Side-chain variants of a nanobody designed against the SAMSN-1 SAM domain

A binder to this site on the SAM domain of mouse SAM domain-containing protein SAMSN-1 faces a largely helical surface on which nonpolar side chains lie among acidic and basic ones. The chemical problem is to cover the nonpolar groups without stripping water from the nearby charges and leaving them unpaired.

Target sequence: ENHQTIQEFLERIHLQEYTSTLLLNGYETLDDLKDIKESHLIELNIADPEDRARLLSAAESLLDE

Starting nanobody (VHH) sequence: EVQLVESGGGLVQPGGSLRLSCAASGFNFSRQFMSWVRQAPGKGLEWVADIFWGIDSTYYVDSVKGRFTISRDNAKKSLYLQMNSLRAEDTAVYYCARLNLRGGPEEEYAHRGQGTLVTVSS

This is the structural model for those sequences.
């Protein structure tokens, strides 16, 4: 089964700068993103609202697979 | 069934313009990340541009910034690439791809159409 890593996923959506932030806070696999909400991203100190929106849209696209 | 059909390619002189179109069907187009990728003769696939859903953020490979514009029309289920100031190095088969965010690097552009050939030659 060809699942990409958190790092590869973030690179694909141009958010690779948040790789360590997600990994260190328990988001280790793509399945860990399935329930992620904007409030979680704010708590992670992802301050740019465009970055938060893109991450949430990409996470939602994972569920459609 | 999922279909992506590219069109609009052709022969153009350096400095010219072309607009590529991609007709999509068989999936929820408005909720997909879409890309243009290209393949020059004898080379691998090169990512050209992304358009993301929601806020419709766009991203480009450095070599095309300022010359190419990706856009989408969700009502028409269509993706576009406006290519201006074309150069010989832009010669390639251009593909419209539905980005596979769950797959690794080998599968990320597996869902693409047949491609449309763009030849830039004086």
């Amino acid at each position: 089964e060809n699942h990409q890593t958190i790092q590869e996923f973030l690179e694909r959506i141009h958010l690779q700068e948040y790789t360590s932030t997600l990994l260190l806070n328990g988001y280790e696999t793509l399945d860990d993103l399935k329930d992620i909400k904007e409030s979680h991203l704010i708590e992670l100190n992802i301050a740019d609202p465009e970055d938060r929106a893109r991450l949430l849209s990409a996470a939602e696209s994972l569920l459609d697979e | 069934e999922v279909q992506l059909v590219e069109s609009g390619g052709g022969l153009v002189q350096p400095g010219g313009s072309l607009r590529l179109s991609c007709a999509a069907s068989g999936f929820n187009f408005s909720r997909q990340f879409m890309s243009w990728v290209r393949q020059a003769p004898g080379k691998g696939l090169e990512w050209v541009a992304d358009i993301f859903w929601g806020i419709d953020s766009t991203y480009y490979v450095d070599s095309v910034k300022g010359r190419f514009t990706i856009s989408r029309d969700n009502a028409k289920k269509s993706l576009y690439l406006q290519m201006n100031s074309l150069r010989a190095e832009d010669t390639a088969v251009y593909y419209c791809a539905r980005l596979n965010l769950r797959g690794g690097p080998e599968e990320e552009y597996a869902h693409r159409g047949q491609g449309t050939l763009v030849t830039v030659s004086s």

All structures and binding outcomes here are computational estimates, and none has been measured. Residues are numbered sequentially along each chain, not by an antibody scheme. Each variant is built on the best design so far and compared with it, and its mutations carry forward only where stated.

Variant 1. F33→V shrinks a CDR1 residue that rests on target I13, S57 and A58. In CDR3, R102→K replaces an arginine that pairs with target D31 and contacts H3, Q4 and L62. The combination is predicted to be tolerated, ranking about level with the start, which is retained. V33 only grazes the target, while K102 lies against target L62 and D64 and hydrogen-bonds to the D64 backbone. These new contacts may offset those lost.

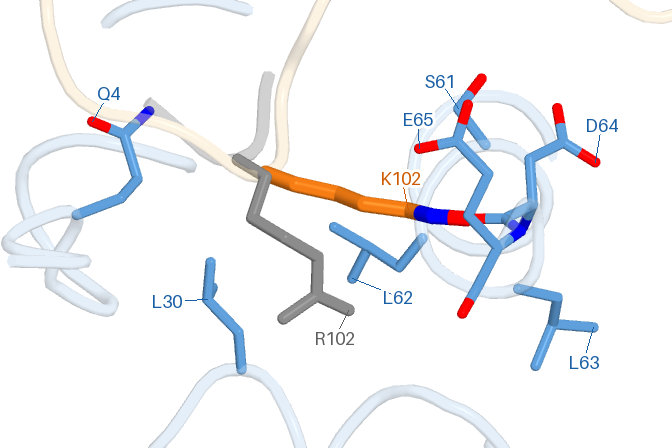
Binder R102→K, with the old side chain in gray, the new one in orange, and target residues including Q4, L62 and D64 in blue. Dashes in these pictures mark polar contacts in a single prediction; some don't hold up in repeat predictions, and the text doesn't count them.

Variant 2. S57→F enlarges a CDR2 residue at the edge of target R54, and G104→D adds a charge to CDR3 where it brushes target N2, Q4 and R12. The variant comes out behind in the prediction. No reliable binding mode emerges, so the effects of added bulk, added charge and lost glycine flexibility cannot be separated.

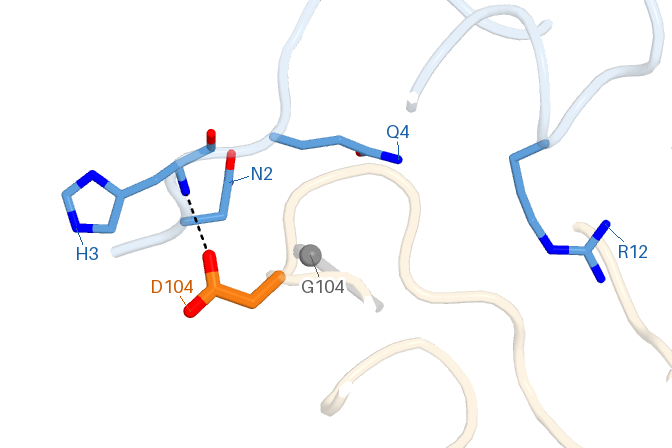
Binder G104→D beside target N2, H3, Q4 and R12.

Variant 3. Q32→R alters a CDR1 residue with no consistent target contact, while R102→A removes the CDR3 side chain that pairs with target D31. Together they are predicted to strengthen binding, and both carry forward. R32 forms a salt bridge with target E65, and A102 sits against the same glutamate. Positive charge may be better placed in CDR1, facing the target's acidic C-terminal end, although neither mutation is tested alone.

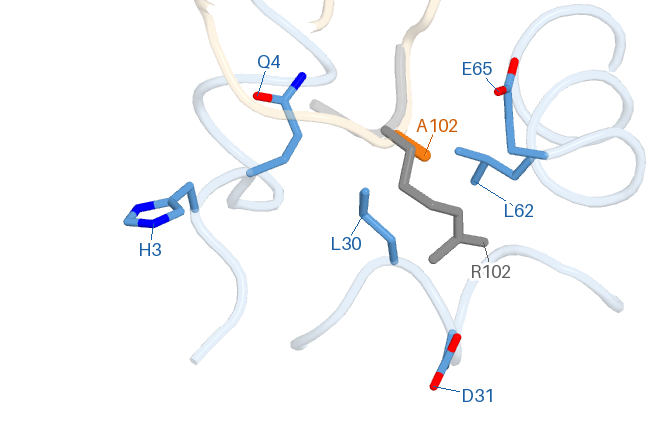
Binder R102→A with target H3, Q4, D31, L62 and E65.

Variant 4. F52→I removes a CDR2 ring that lies across target I13, H14 and R54. The mutation is predicted to weaken binding. Of those partners, I52 keeps only R54. Isoleucine is still nonpolar, so the loss probably reflects shape, with a branched chain unable to span the surface that a flat ring covers.

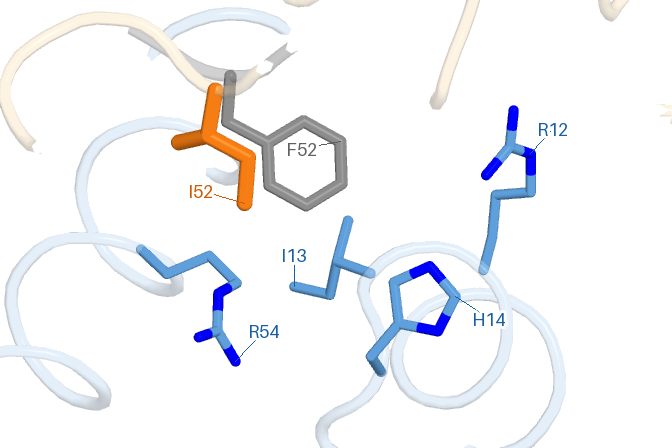
Binder F52→I near target I13, H14 and R54.

Variant 5. Within CDR3, A102→L enlarges the residue resting on target E65, and Y109→N shortens one that hydrogen-bonds to target R12. This variant falls far behind in the prediction, and its placement on the target is uncertain. Asparagine may not reach the target arginine, or leucine may fit poorly. Size alone is an unlikely explanation at binder position 102, which accommodates arginine and lysine in other designs.

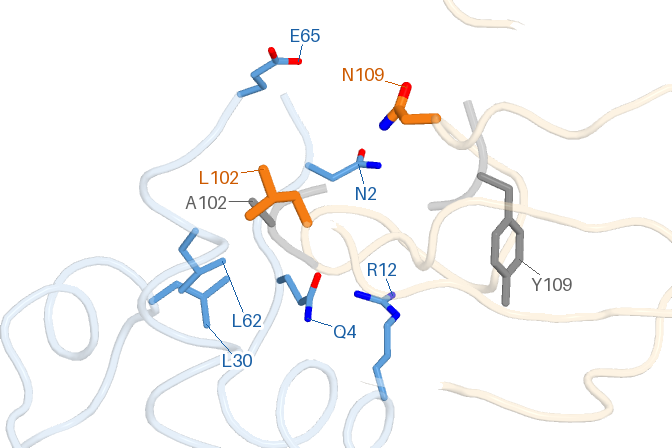
Binder A102→L and Y109→N with target Q4, R12, L62 and E65.

Variant 6. L99→N exchanges a CDR3 leucine lying against target R12 for a polar residue of similar size. The change is predicted to be severely damaging, and no dependable complex is modelled. An arginine offers a hydrocarbon stem as well as a charged tip, and leucine plausibly provides a nonpolar support for it that an amide cannot.

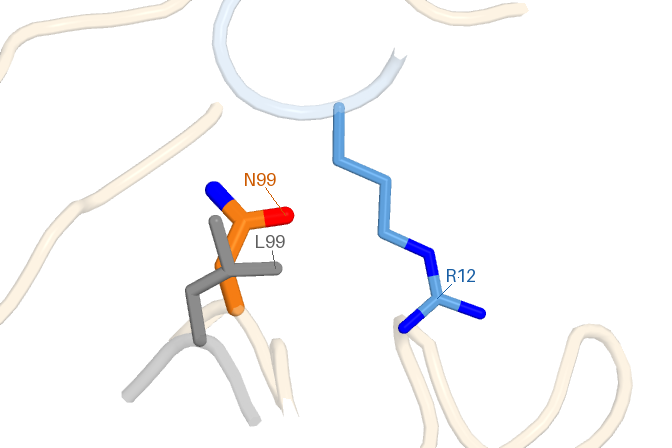
Binder L99→N next to target R12.

Variant 7. Y59→L replaces a CDR2 tyrosine that touches target H14 and hydrogen-bonds to R54, while G104→Y adds a ring where CDR3 skims target H3 and Q4. Binding is predicted to weaken. L59 contacts target I13 and H14 but cannot make the hydrogen bond, and Y104 leans on target H3. Binder F33, F52 and I55 also lose some packing, so the new contacts apparently fail to repay the losses.

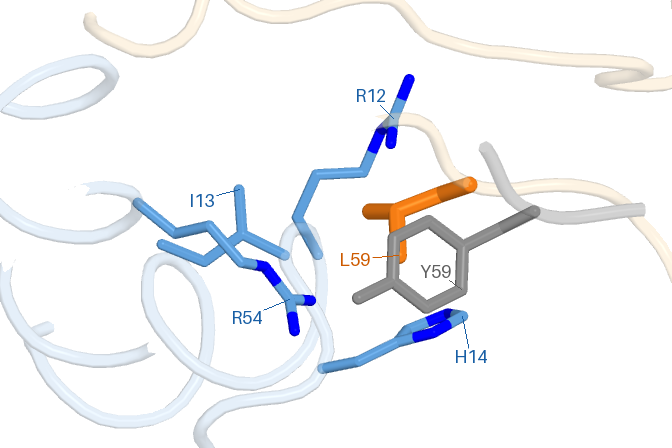
Binder Y59→L among target I13, H14 and R54.

Variant 8. D50→E lengthens a CDR2 acid that, in the best design so far, forms a salt bridge with target R12. It comes out behind in the prediction, with no trustworthy geometry to inspect. Because the charge is unchanged, the result suggests that the carboxylate needs precise placement or that there is little room for another methylene group.

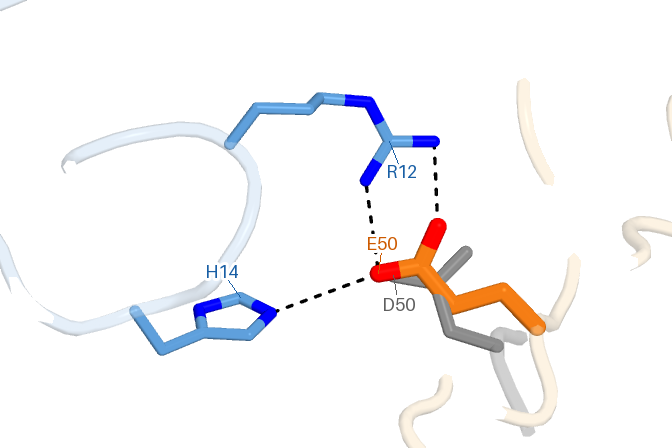
Binder D50→E with target R12 and H14.

Variant 9. F33→I replaces the CDR1 ring over target I13, S57 and A58, and E108→D shortens a CDR3 acid paired with target R12. The pair is predicted to be damaging, and the contacts cannot be assigned with confidence. Both mutations preserve chemical class while reducing reach, and either could be responsible.

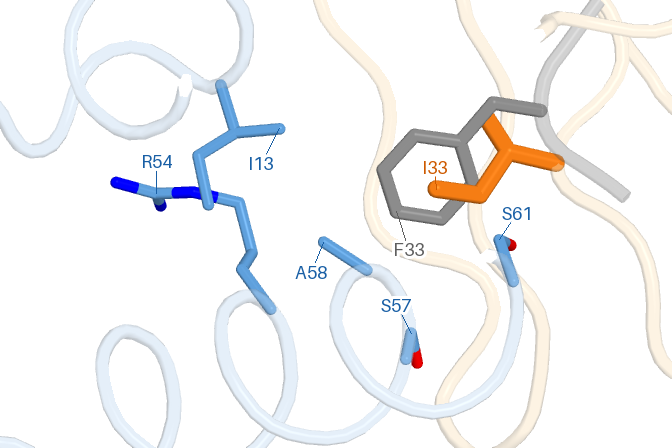
Binder F33→I near target I13, R54, S57 and A58.

Variant 10. R32→H changes the CDR1 partner of target E65, and F52→H changes the CDR2 ring on target I13, H14 and R54. The prediction places this variant behind, without settling on a binding mode. Histidine is mostly uncharged at neutral pH and more polar than phenylalanine, so it may compromise the salt bridge, the nonpolar packing or both.

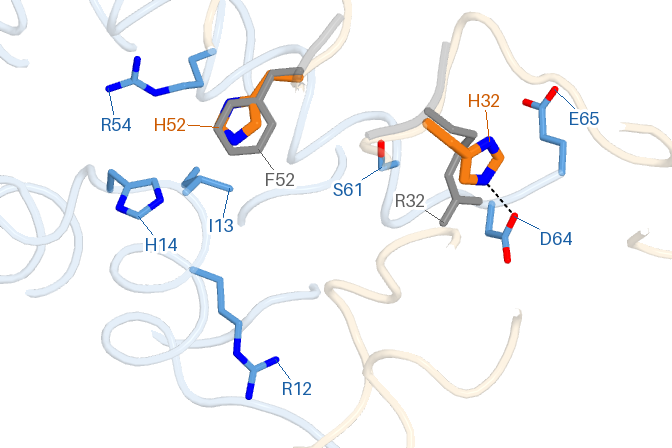
Binder R32→H and F52→H with target I13, H14, R54, D64 and E65.

Variant 11. L99→Y puts a phenol ring in place of the CDR3 leucine beside target R12. It is predicted to weaken binding greatly. The modelled complex is too uncertain to interpret, but tyrosine may crowd a region where binder D50, E108 and Y109 also converge on that arginine.

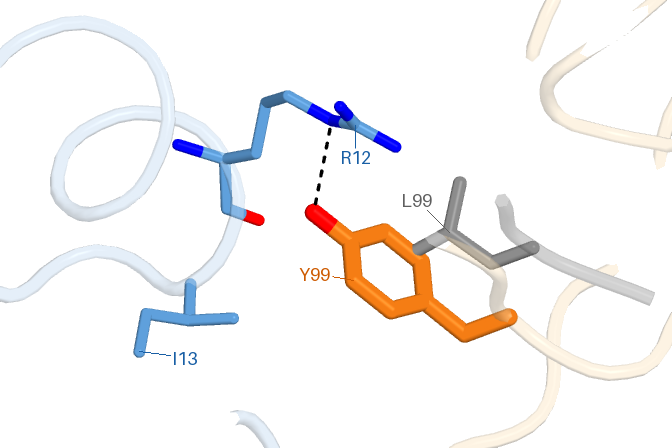
Binder L99→Y beside target R12 and I13.

Variant 12. F33→L alone alters the CDR1 contact with target I13, S57 and A58. The variant comes out behind in the prediction. L33 faces the same residues but scarcely reaches them, and binder F52 loses contact with target H14. The ring seems to fill this space better than an aliphatic chain does. The valine tolerated in variant 1 comes with a second mutation and a different background, which may mask a cost.

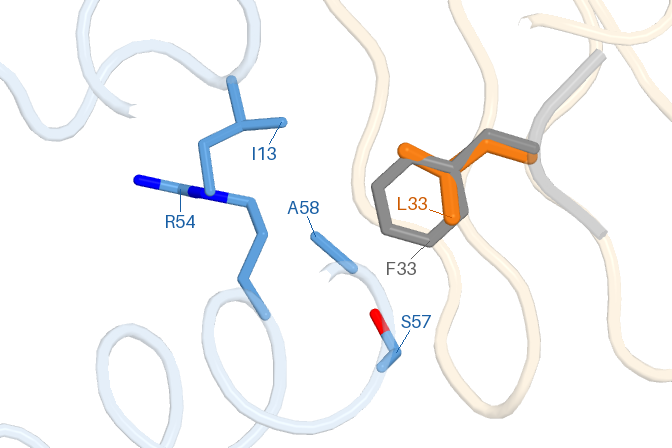
Binder F33→L with target I13, R54, S57 and A58.

Variant 13. R31→K swaps the CDR1 cation paired with target E60, and A102→S adds a hydroxyl to the CDR3 residue against target E65. The combination is predicted to be advantageous and becomes the best design so far. K31 keeps the salt bridge and adds a backbone hydrogen bond to target S61. S102 hydrogen-bonds to target E65 and, backbone to backbone, to target Q4, while binder W53 and L101 gain hydrogen bonds of their own. This richer polar network is a likely cause, though the share of each mutation is unknown.

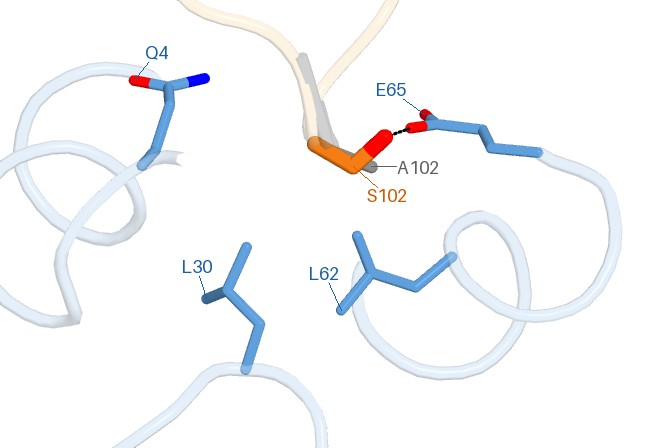
Binder A102→S among target Q4, L30, L62 and E65.

Variant 14. L101→Q introduces an amide where CDR3 nestles among target F9, R12, I13 and A58, and E108→D again shortens an acid paired with target R12. Predicted binding is much weaker, and no clear arrangement of the chains results. Variant 9 shares E108→D and suffers less, which hints that polarity in this largely hydrophobic patch is costly, but the two backgrounds differ.

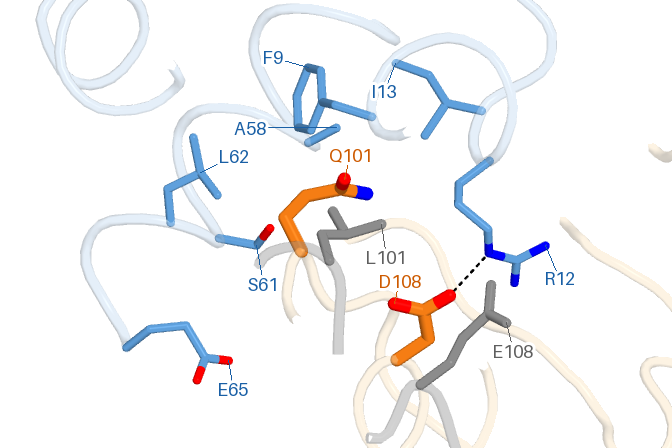
Binder L101→Q and E108→D with target F9, R12, I13 and A58.

Variant 15. R32→K replaces the CDR1 arginine that now bridges target D64 and E65, and S102→R replaces the CDR3 serine bonded to target Q4 and E65. The variant comes out behind in the prediction. K32 pairs with target D64 only. R102 regains the salt bridge to target D31 and touches E65, but the serine's hydrogen bonds disappear. The restored ion pair seemingly does not make up for a looser hold on the target's C-terminal end.

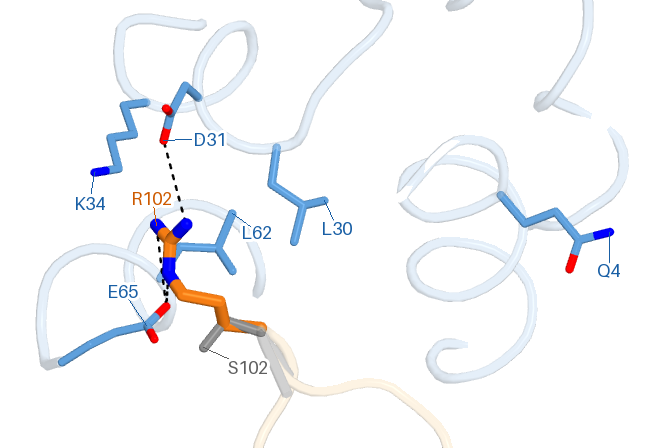
Binder S102→R with target Q4, D31, L62 and E65.

Variant 16. L99→F presents a purely nonpolar ring to target R12 in place of the CDR3 leucine. The mutation is predicted to be highly damaging and yields no credible docked structure. Since asparagine and tyrosine fare similarly, this position appears to need the size and shape of leucine as well as its nonpolar character.

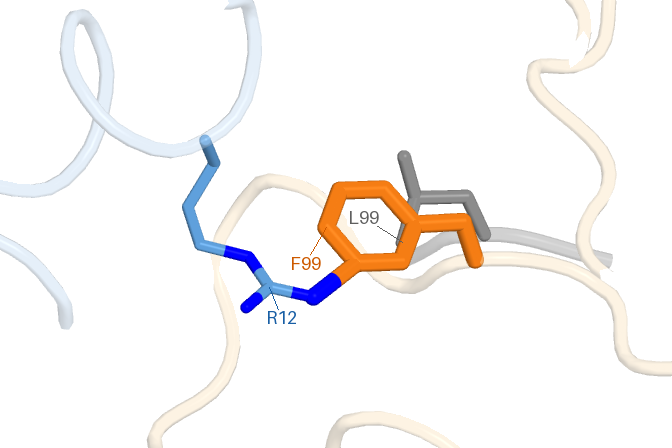
Binder L99→F next to target R12.

Variant 17. W53→P removes a large CDR2 side chain that covers target S57 and E60 and hydrogen-bonds to S61. The variant comes out far ahead in the prediction, and the proline is kept. P53 makes only glancing contact with target S57. Elsewhere, binder R32 settles against target S61 and binder F33 against target R54, while some contacts are lost, including that of framework W47 with target H14. The contacts do not readily explain so large a gain. Proline may stiffen the loop, or removing the indole may let CDR1 sit closer.

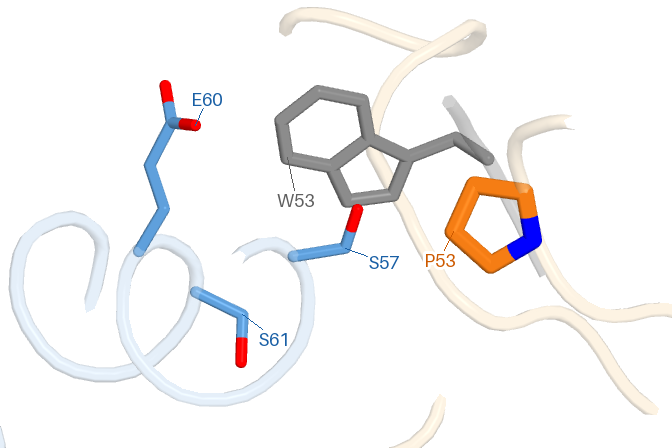
Binder W53→P near target S57, E60 and S61.

Variant 18. Y59→R replaces the CDR2 tyrosine that contacts target H14 and R54, and N100→D adds a charge where CDR3 lightly touches target E65. The pair is predicted to weaken binding sharply, leaving the binder's position unresolved. Each mutation brings a charge near a like charge on the target, so repulsion at either place is plausible.

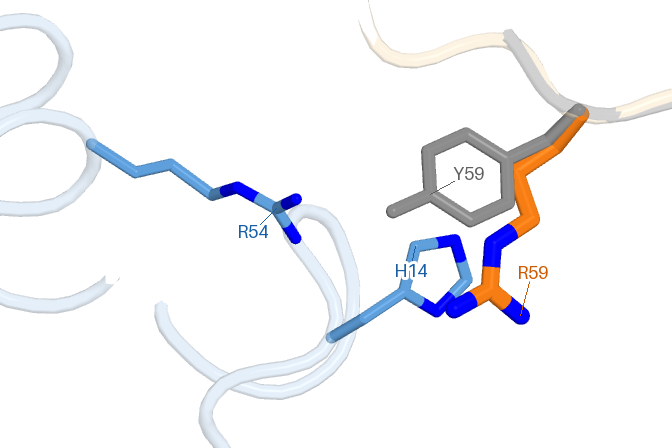
Binder Y59→R with target H14 and R54, the variant superimposed on the earlier design's pose.

The best design overall is variant 17, which differs from the start by R31→K, Q32→R, W53→P and R102→S. It comes out far ahead of the start in the prediction, and its interface is modelled with confidence.

Final sequence: EVQLVESGGGLVQPGGSLRLSCAASGFNFSKRFMSWVRQAPGKGLEWVADIFPGIDSTYYVDSVKGRFTISRDNAKKSLYLQMNSLRAEDTAVYYCARLNLSGGPEEEYAHRGQGTLVTVSS

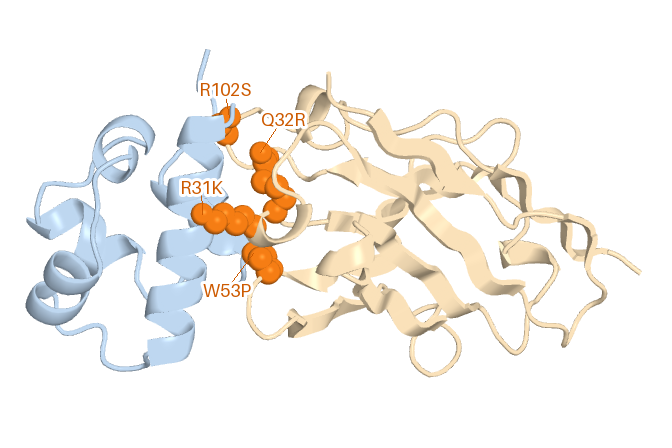
The whole final complex, with the target in pale blue, the binder in pale orange and the side chains that differ from the start as orange spheres.

Against this target, the predictions favor a closely fitted nonpolar center. Binder F33 and F52 supply flat rings over target I13, H14, R54 and A58, and binder L101 reaches target F9. Target R12 is enclosed by binder L99, the acids D50 and E108, and a hydrogen bond from Y109. At the rim, the favored design sets binder K31 and R32 opposite target E60 and E65, keeps binder Y59 hydrogen-bonded to target R54, and uses a small polar serine at binder position 102. Proline is strongly preferred to tryptophan at binder position 53, despite touching the target less.

The clearest binder changes to avoid, each tested alone, are an amide or an aromatic ring at 99, leucine at 33, isoleucine at 52 and a longer acid at 50. Paired mutations argue more tentatively against polarity at 101, shorter side chains at 108 and 109, and charges at 59 or 100 that match those of their target neighbors. At the center of this interface, predicted binding appears to depend on shape and reach as well as on charge and hydrophobicity.